# Mutating a minibinder against DsbH

The target was DsbH, a disulfide bond reductase from Chlamydia pneumoniae. Its site combined a tryptophan-bearing helix with neighbouring loops that offered exposed backbone and hydrophobic side chains.

Target sequence: ARRRASGENLQQTRPIAAANLQWESYAEALEHSKQDHKPICLFFTGSDWCMWCIKMQDQILQSSEFKHFAGVHLHMVEVDFPQKNHQPEEQRQKNQELKAQYKVTGFPELVFIDAEGKQLARMGFEPGGGAAYVSKVKSALKLR

Starting binder, 75 residues: GRPYEVLSVERLPDGKYLVRVRMKPKDGERFYNALLKIAGKDVSLYQPADDPDITEAILVTEEPAEKLVAWANAQ

Backbone model:
Amino acid sequence: ARRRASGENLQQTRPIAAANLQWESYAEALEHSKQDHKPICLFFTGSDWCMWCIKMQDQILQSSEFKHFAGVHLHMVEVDFPQKNHQPEEQRQKNQELKAQYKVTGFPELVFIDAEGKQLARMGFEPGGGAAYVSKVKSALKLR
Amino acid sequence: GRPYEVLSVERLPDGKYLVRVRMKPKDGERFYNALLKIAGKDVSLYQPADDPDITEAILVTEEPAEKLVAWANAQ
Repeated sequence: ARRRASGENLQQTRPIAAANLQWESYAEALEHSKQDHKPICLFFTGSDWCMWCIKMQDQILQSSEFKHFAGVHLHMVEVDFPQKNHQPEEQRQKNQELKAQYKVTGFPELVFIDAEGKQLARMGFEPGGGAAYVSKVKSALKLR
Repeated sequence: GRPYEVLSVERLPDGKYLVRVRMKPKDGERFYNALLKIAGKDVSLYQPADDPDITEAILVTEEPAEKLVAWANAQ
């Protein structure tokens, strides 16, 4: 272990940043969920226009609590509906199919599914920060 | 006029309220802070997929419906 001048390795005084979310394609997430039985979290979003989606990203998804929880328990899939940035037509059509399949009418929304595509839970943006949000997700998914 | 236009306030069958508001993104933070003051903690916020100027807020509040409507009309 690297130990520098006094105080450099004071983990108790500075939170350790959680690893960034690992975003998977829908097909990859299905394959991995079949292997490890972790739920898939579909994040329906309008990345370049939706103000509550941006707030969800900043306050919840980028929190250490959510990043850690997702890294252990979830396969994360972004289902984006941009209005300004280019999106390949194949991706756009796939995202529209997912939106229709799970009957999503507004953003942001997390839809949690199992490896067979069965909906387990859904949650929108709520204030209160990442720790509170993770607690609600755990309850909805019946996790500890 | 006002920075946001309240389109409707509806009491849902489960006792929650649905508030629909038209506003520009620049007014979002002000609306959010005002909503938290009247609605408390249990708020969920969405924008319809087709209309970036509309916000739908679903909230649990112990306030009477009349107070929520009065708040909405004062915004």

Nothing was measured experimentally; all structures and binding effects were computed.

## The binder's third strand and the loop before it

The first candidate combined K24L and Y46S. Binder K24 had no steady contact from its loop, while Y46, on the third strand, lay against target G106. The prediction was that this variant would gain affinity, and it became the best design so far. L24 made no lasting contact either, and S46 only grazed target W52, F107 and P108. The contacts did not explain the gain, and neither mutation could be credited alone.

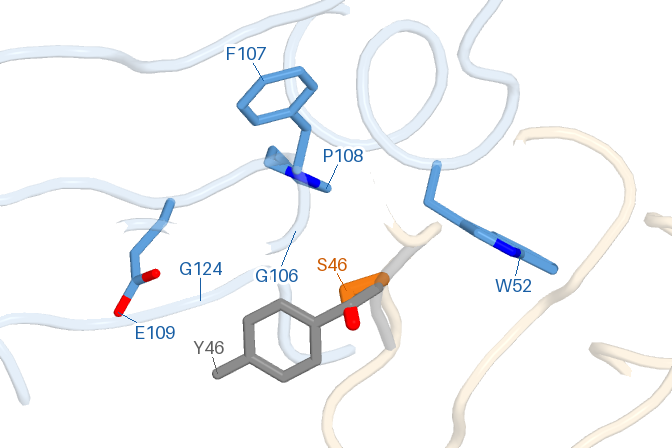
Y46S near target W52, G106, F107 and P108, with the old side chain gray, the new one orange and target residues blue. In every panel, a dashed line is a polar contact in that particular model; a bond that most other predictions lack is treated as absent in the text.

Next came K41G, at a loop lysine that brushed target P127, and S46Y, which replaced the loosely touching serine. According to the model, the pair likely had no effect on binding, and it was not kept. G41 had no steady contact, and the restored tyrosine only skimmed the target. Binder D42 gained a salt bridge to target K136 but also approached the like charge of target E126, effects that may have cancelled.

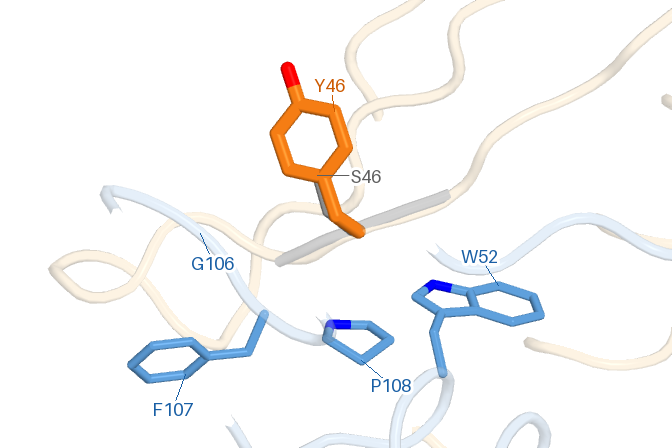
S46Y beside target W52, G106, F107 and P108.

K41G was then paired with Y17I, at a second-strand position without steady target contact. This variant was predicted to bind about as well as the best design so far, which stayed in place. Like the lysine, G41 grazed target P127, and I17 found no partner, suggesting that neither side chain contributed much.

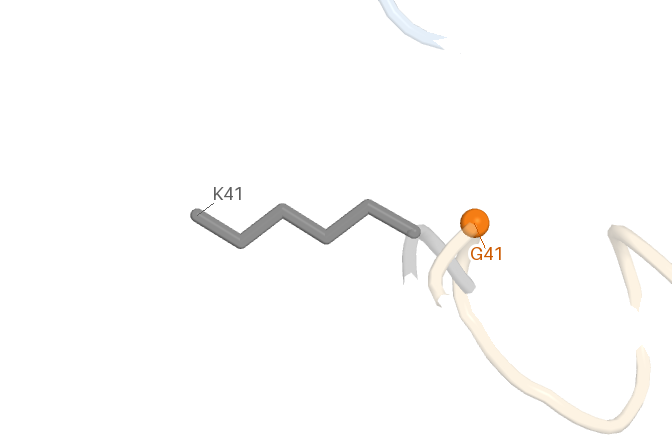
K41G, with no target residue near enough to be drawn.

The following candidate carried L45I, S46Y and K67R. Binder L45 rested against target W52 and F125 and shared a backbone hydrogen bond with F125. S46 made only glancing contacts, and K67, in the second helix, made no steady ones. This variant was expected to bind far more tightly, and all three mutations were carried forward.

I45 preserved the leucine's contacts, and R67 remained unengaged. Y46 now lay against target E109 and G124 and hydrogen-bonded to the G124 backbone, while binder S44 gained a hydrogen bond to target E126. Beta-branched isoleucine favors strand geometry and may have helped seat its neighbours, since restoring tyrosine alongside K41G had brought no gain. No candidate isolated that effect.

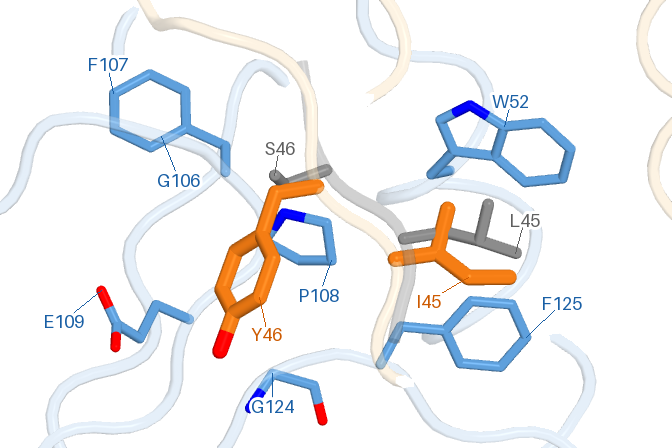
L45I and S46Y among target W52, E109, G124 and F125.

## The binder's first helix

G28W and P48W were tried together. Binder G28, in the first helix, lightly touched target M51 and W52, and P48, on the third strand, skimmed target W49, T105 and G106. The pair was classed as slightly reducing predicted affinity and was dropped. W28 reached target M51, W52 and K55, whereas W48 stayed peripheral. The salt bridge from binder E29 to target K55 disappeared, along with some packing by binder M23 and Y32, so the added bulk may have displaced useful contacts.

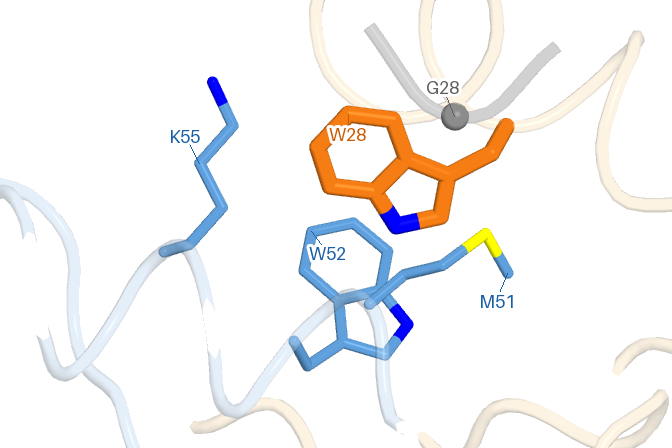
G28W beside target M51, W52 and K55.

G28M then changed that lightly touching glycine alone. The model suggested, with some doubt, that the variant would lose affinity, so glycine stayed. M28 settled against target M51 and W52, but binder M23 lost target M51 and binder L36 lost target P127. As with tryptophan, a large side chain here seemed to gain contacts at its neighbours' expense.

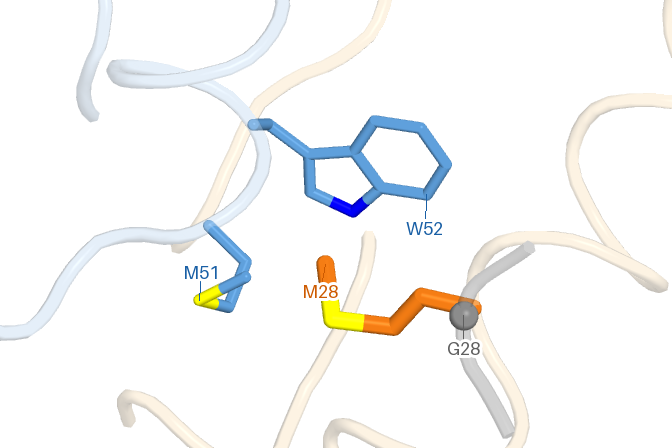
G28M beside target M51 and W52.

## Along the target's F125 and F107 loops

S44Y replaced the binder strand serine that hydrogen-bonded to target E126. From what the model said, it likely left binding unchanged, and it was not adopted. Y44 kept a hydrogen bond to E126 and added packing against it, but binder Y46 lost its hold on target E109 and G124. That looked like an even trade.

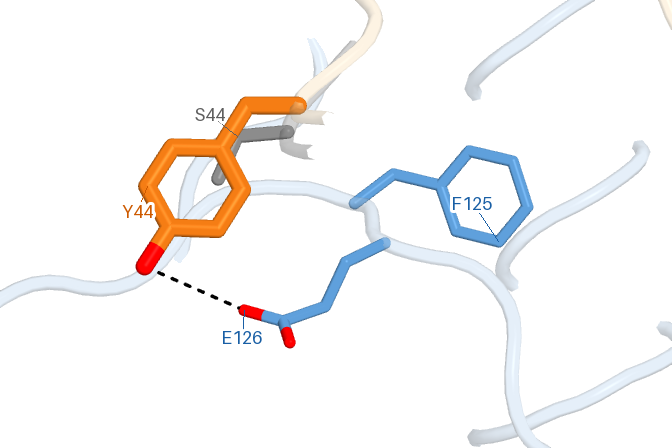
S44Y next to target F125 and E126.

V43Y altered the binder loop valine that sat against target P127. The variant was modelled as a far weaker binder than the best design so far and was discarded. Y43 still met P127, while binder S44 lost its hydrogen bond to target E126. Placing a polar hydroxyl in a hydrophobic spot may have been costly, although the contacts alone did not explain so large a drop.

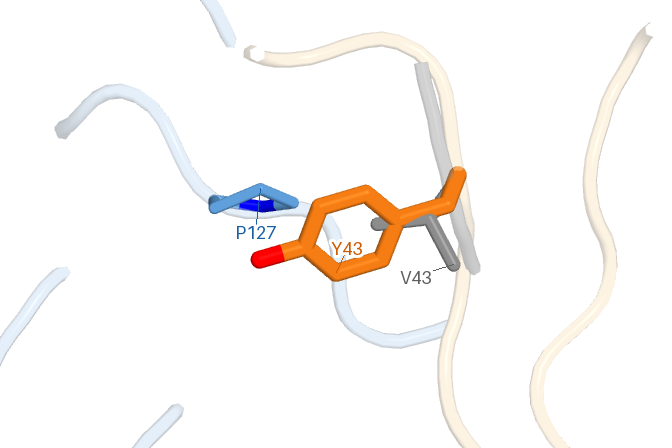
V43Y against target P127.

I45V and A49F came next. Binder I45 contacted target W52 and F125, while A49, in the loop after the strand, touched target F107 and bonded backbone to backbone with target T105. One would have expected this variant to bind about as tightly as the best design so far, and it was not kept. V45, also beta-branched, preserved the isoleucine's contacts, and F49 additionally reached target W49 and K99. Both backbone bonds survived and perhaps mattered more than side-chain size.

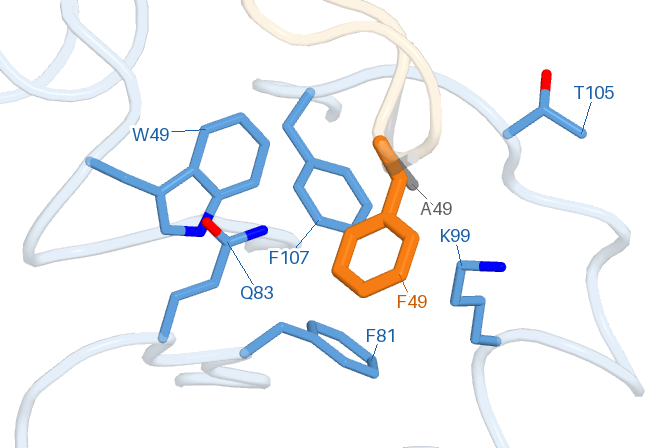
A49F among target W49, K99, T105 and F107.

Another candidate combined M23Y and S44H. Binder M23 leaned on target M51 from a loop, and S44 hydrogen-bonded to target E126. The prediction classed the pair as strongly affinity-reducing, and it was rejected. Y23 still touched M51, but H44 bonded to target E109 instead, and the binder shifted. Its F31 and Y32 came off target W52, and its E29 lost the salt bridge. Loosening the first helix plausibly caused the drop, though either mutation could have been responsible.

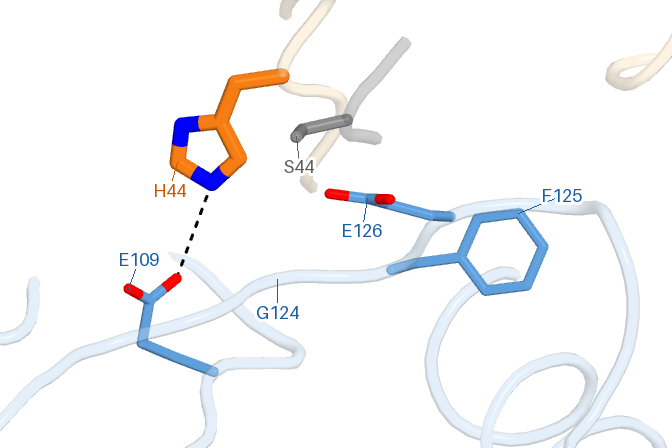
S44H near target E109, G124, F125 and E126.

## Around the target's W52 and P127

L36W, I45W and Q47F introduced three aromatic residues at once. Binder L36 had rested on target P127, and I45 on target W52 and F125. Binder Q47 had nestled against target C50 and W52, hydrogen-bonding to the backbone of target M51, W52 and F107. The forecast was that this variant would lose a great deal of affinity, and it was dropped. No reliable bound arrangement emerged, so new contacts could not be assigned. Crowding and loss of the glutamine's polar side chain were both plausible causes.

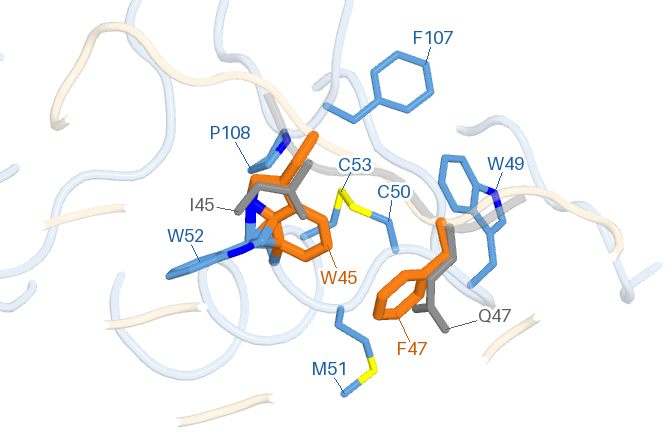
Q47F and I45W near target C50, M51, W52 and F107, with the old binder laid onto the new pose.

P48D changed only the binder proline that skimmed target W49, T105 and G106. By the model's account it likely enhanced binding, and it became the best design so far. D48 touched those residues just as lightly, but binder Y46 gained packing on target G106 and F107, and binder A49 on target T105. Binder Q47 gave up its bond to the target W52 backbone. Removing proline's constraint may have let the strand settle, although tryptophan here, tried with G28W, had brought no gain, so aspartate's size or charge could also have mattered.

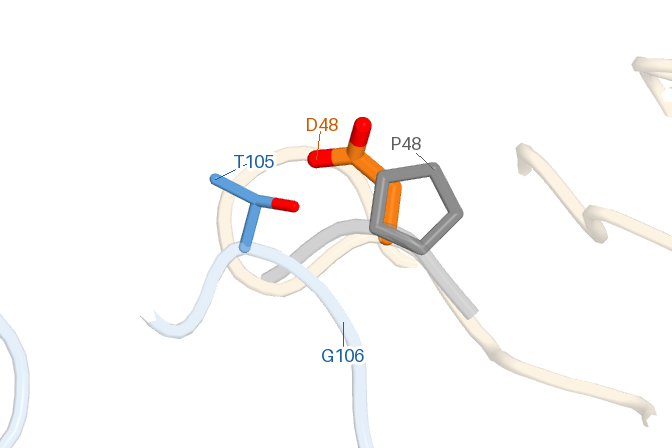
P48D beside target T105 and G106.

G40A, Y46L and A49Y followed. Binder G40 grazed target P127 from a loop, Y46 spanned target G106, F107, E109 and G124, and A49 met target T105 and F107. In predicted binding the variant was much like the best design so far, which was retained. A40 remained marginal, and L46 lost E109 and G124. Y49 reached target W49, F81 and K99 and hydrogen-bonded to target Q96, possibly offsetting that loss.

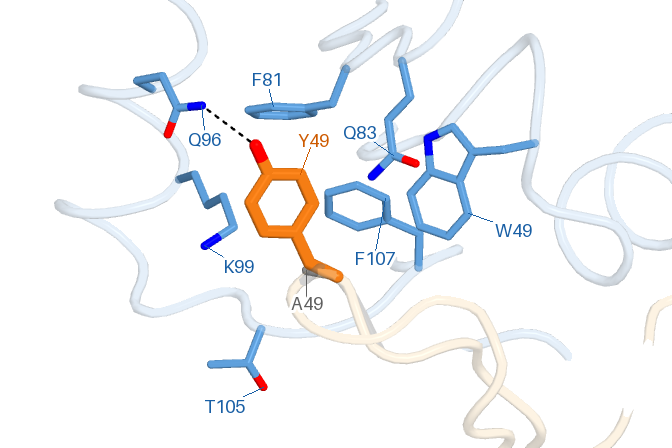
A49Y among target W49, F81, Q96, K99 and F107.

P25R, K41G and L59F were then combined. Binder P25, in the first helix, brushed target M51. K41 lightly touched target E126, P127, G128 and K136, and L59, on the fourth strand, had no steady contact. This variant was expected to bind far more weakly and was set aside. R25 bonded to the target W49 backbone, G41 grazed P127, and F59 stayed unengaged, while binder M23, F31 and Y32 each lost packing. Because K41G had appeared in neutral candidates, disturbance of the helix or fold by the other mutations seemed more likely.

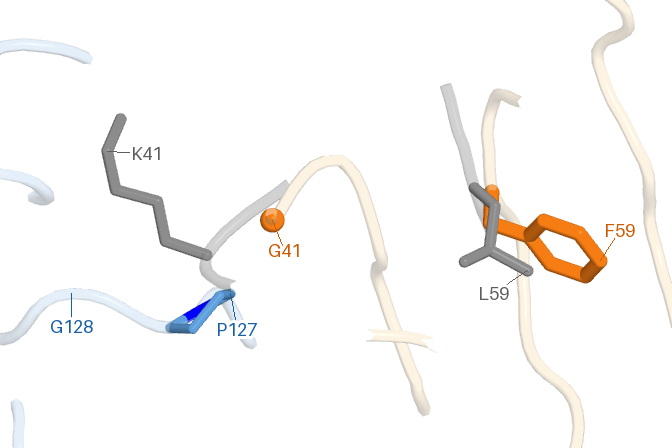
K41G and L59F, shown with target P127 and G128.

T55V replaced a fourth-strand threonine that both touched and hydrogen-bonded to target W52. It was computed to be affinity-neutral, and threonine stayed. The similarly shaped valine kept the packing without the hydrogen bond, suggesting that this bond added little.

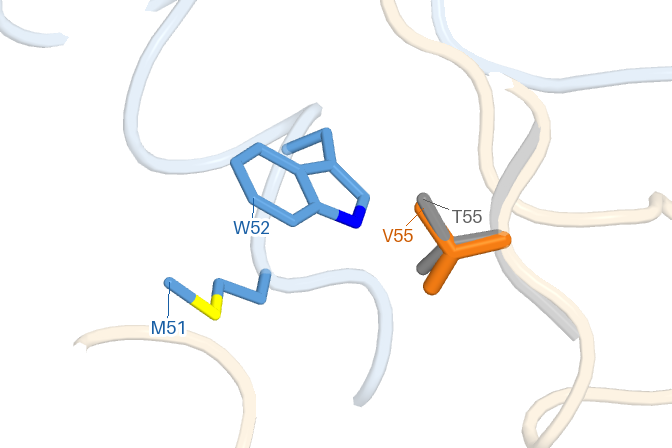
T55V beside target M51 and W52.

V43F put phenylalanine in place of the binder valine resting on target P127. The prediction was that this variant would keep about the same affinity, and it was not adopted. F43 still contacted P127, although binder Y32 and S44 lost interactions. Tolerance of this ring pointed to tyrosine's hydroxyl as the earlier problem, with the caveat that the two backgrounds differed by P48D.

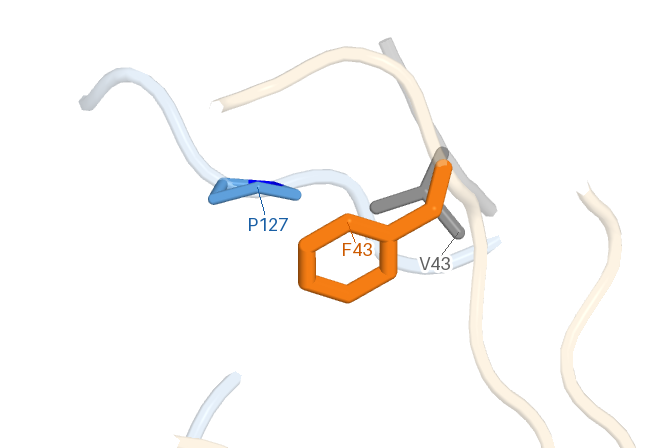
V43F against target P127.

## The whole interface

The overall best design was the P48D candidate, which also carried K24L, L45I and K67R. It was predicted to bind far better than the starting binder.

Final sequence: GRPYEVLSVERLPDGKYLVRVRMLPKDGERFYNALLKIAGKDVSIYQDADDPDITEAILVTEEPAERLVAWANAQ

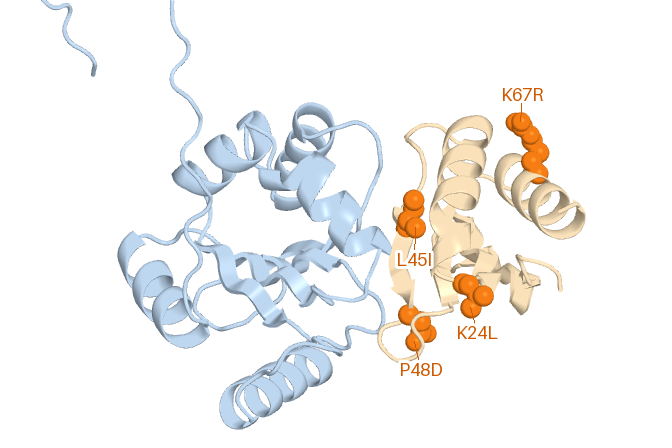
The final complex, with the target pale blue, the binder pale orange and side chains that differ from the start as orange spheres.

The predictions favored a binder whose positions 45, 47 and 49 made backbone hydrogen bonds with target F125, F107 and T105, respectively. The preferred strand had serine at 44 facing target E126, a beta-branched hydrophobic residue at 45, tyrosine at 46, glutamine at 47 and aspartate rather than proline at 48. Larger residues at 49 added contacts without a net gain in the combinations tried.

Around that strand, the models favored hydrophobic cover for target M51, W52 and P127 from binder M23, F31, Y32, L36 and a nonpolar residue at 43. They accepted threonine or valine at binder 55, and the best design kept acidic E29 opposite target K55. They argued against bulk at binder 28, tyrosine at 43, simultaneous aromatics at 36, 45 and 47, and combinations that pulled the first helix off target W52.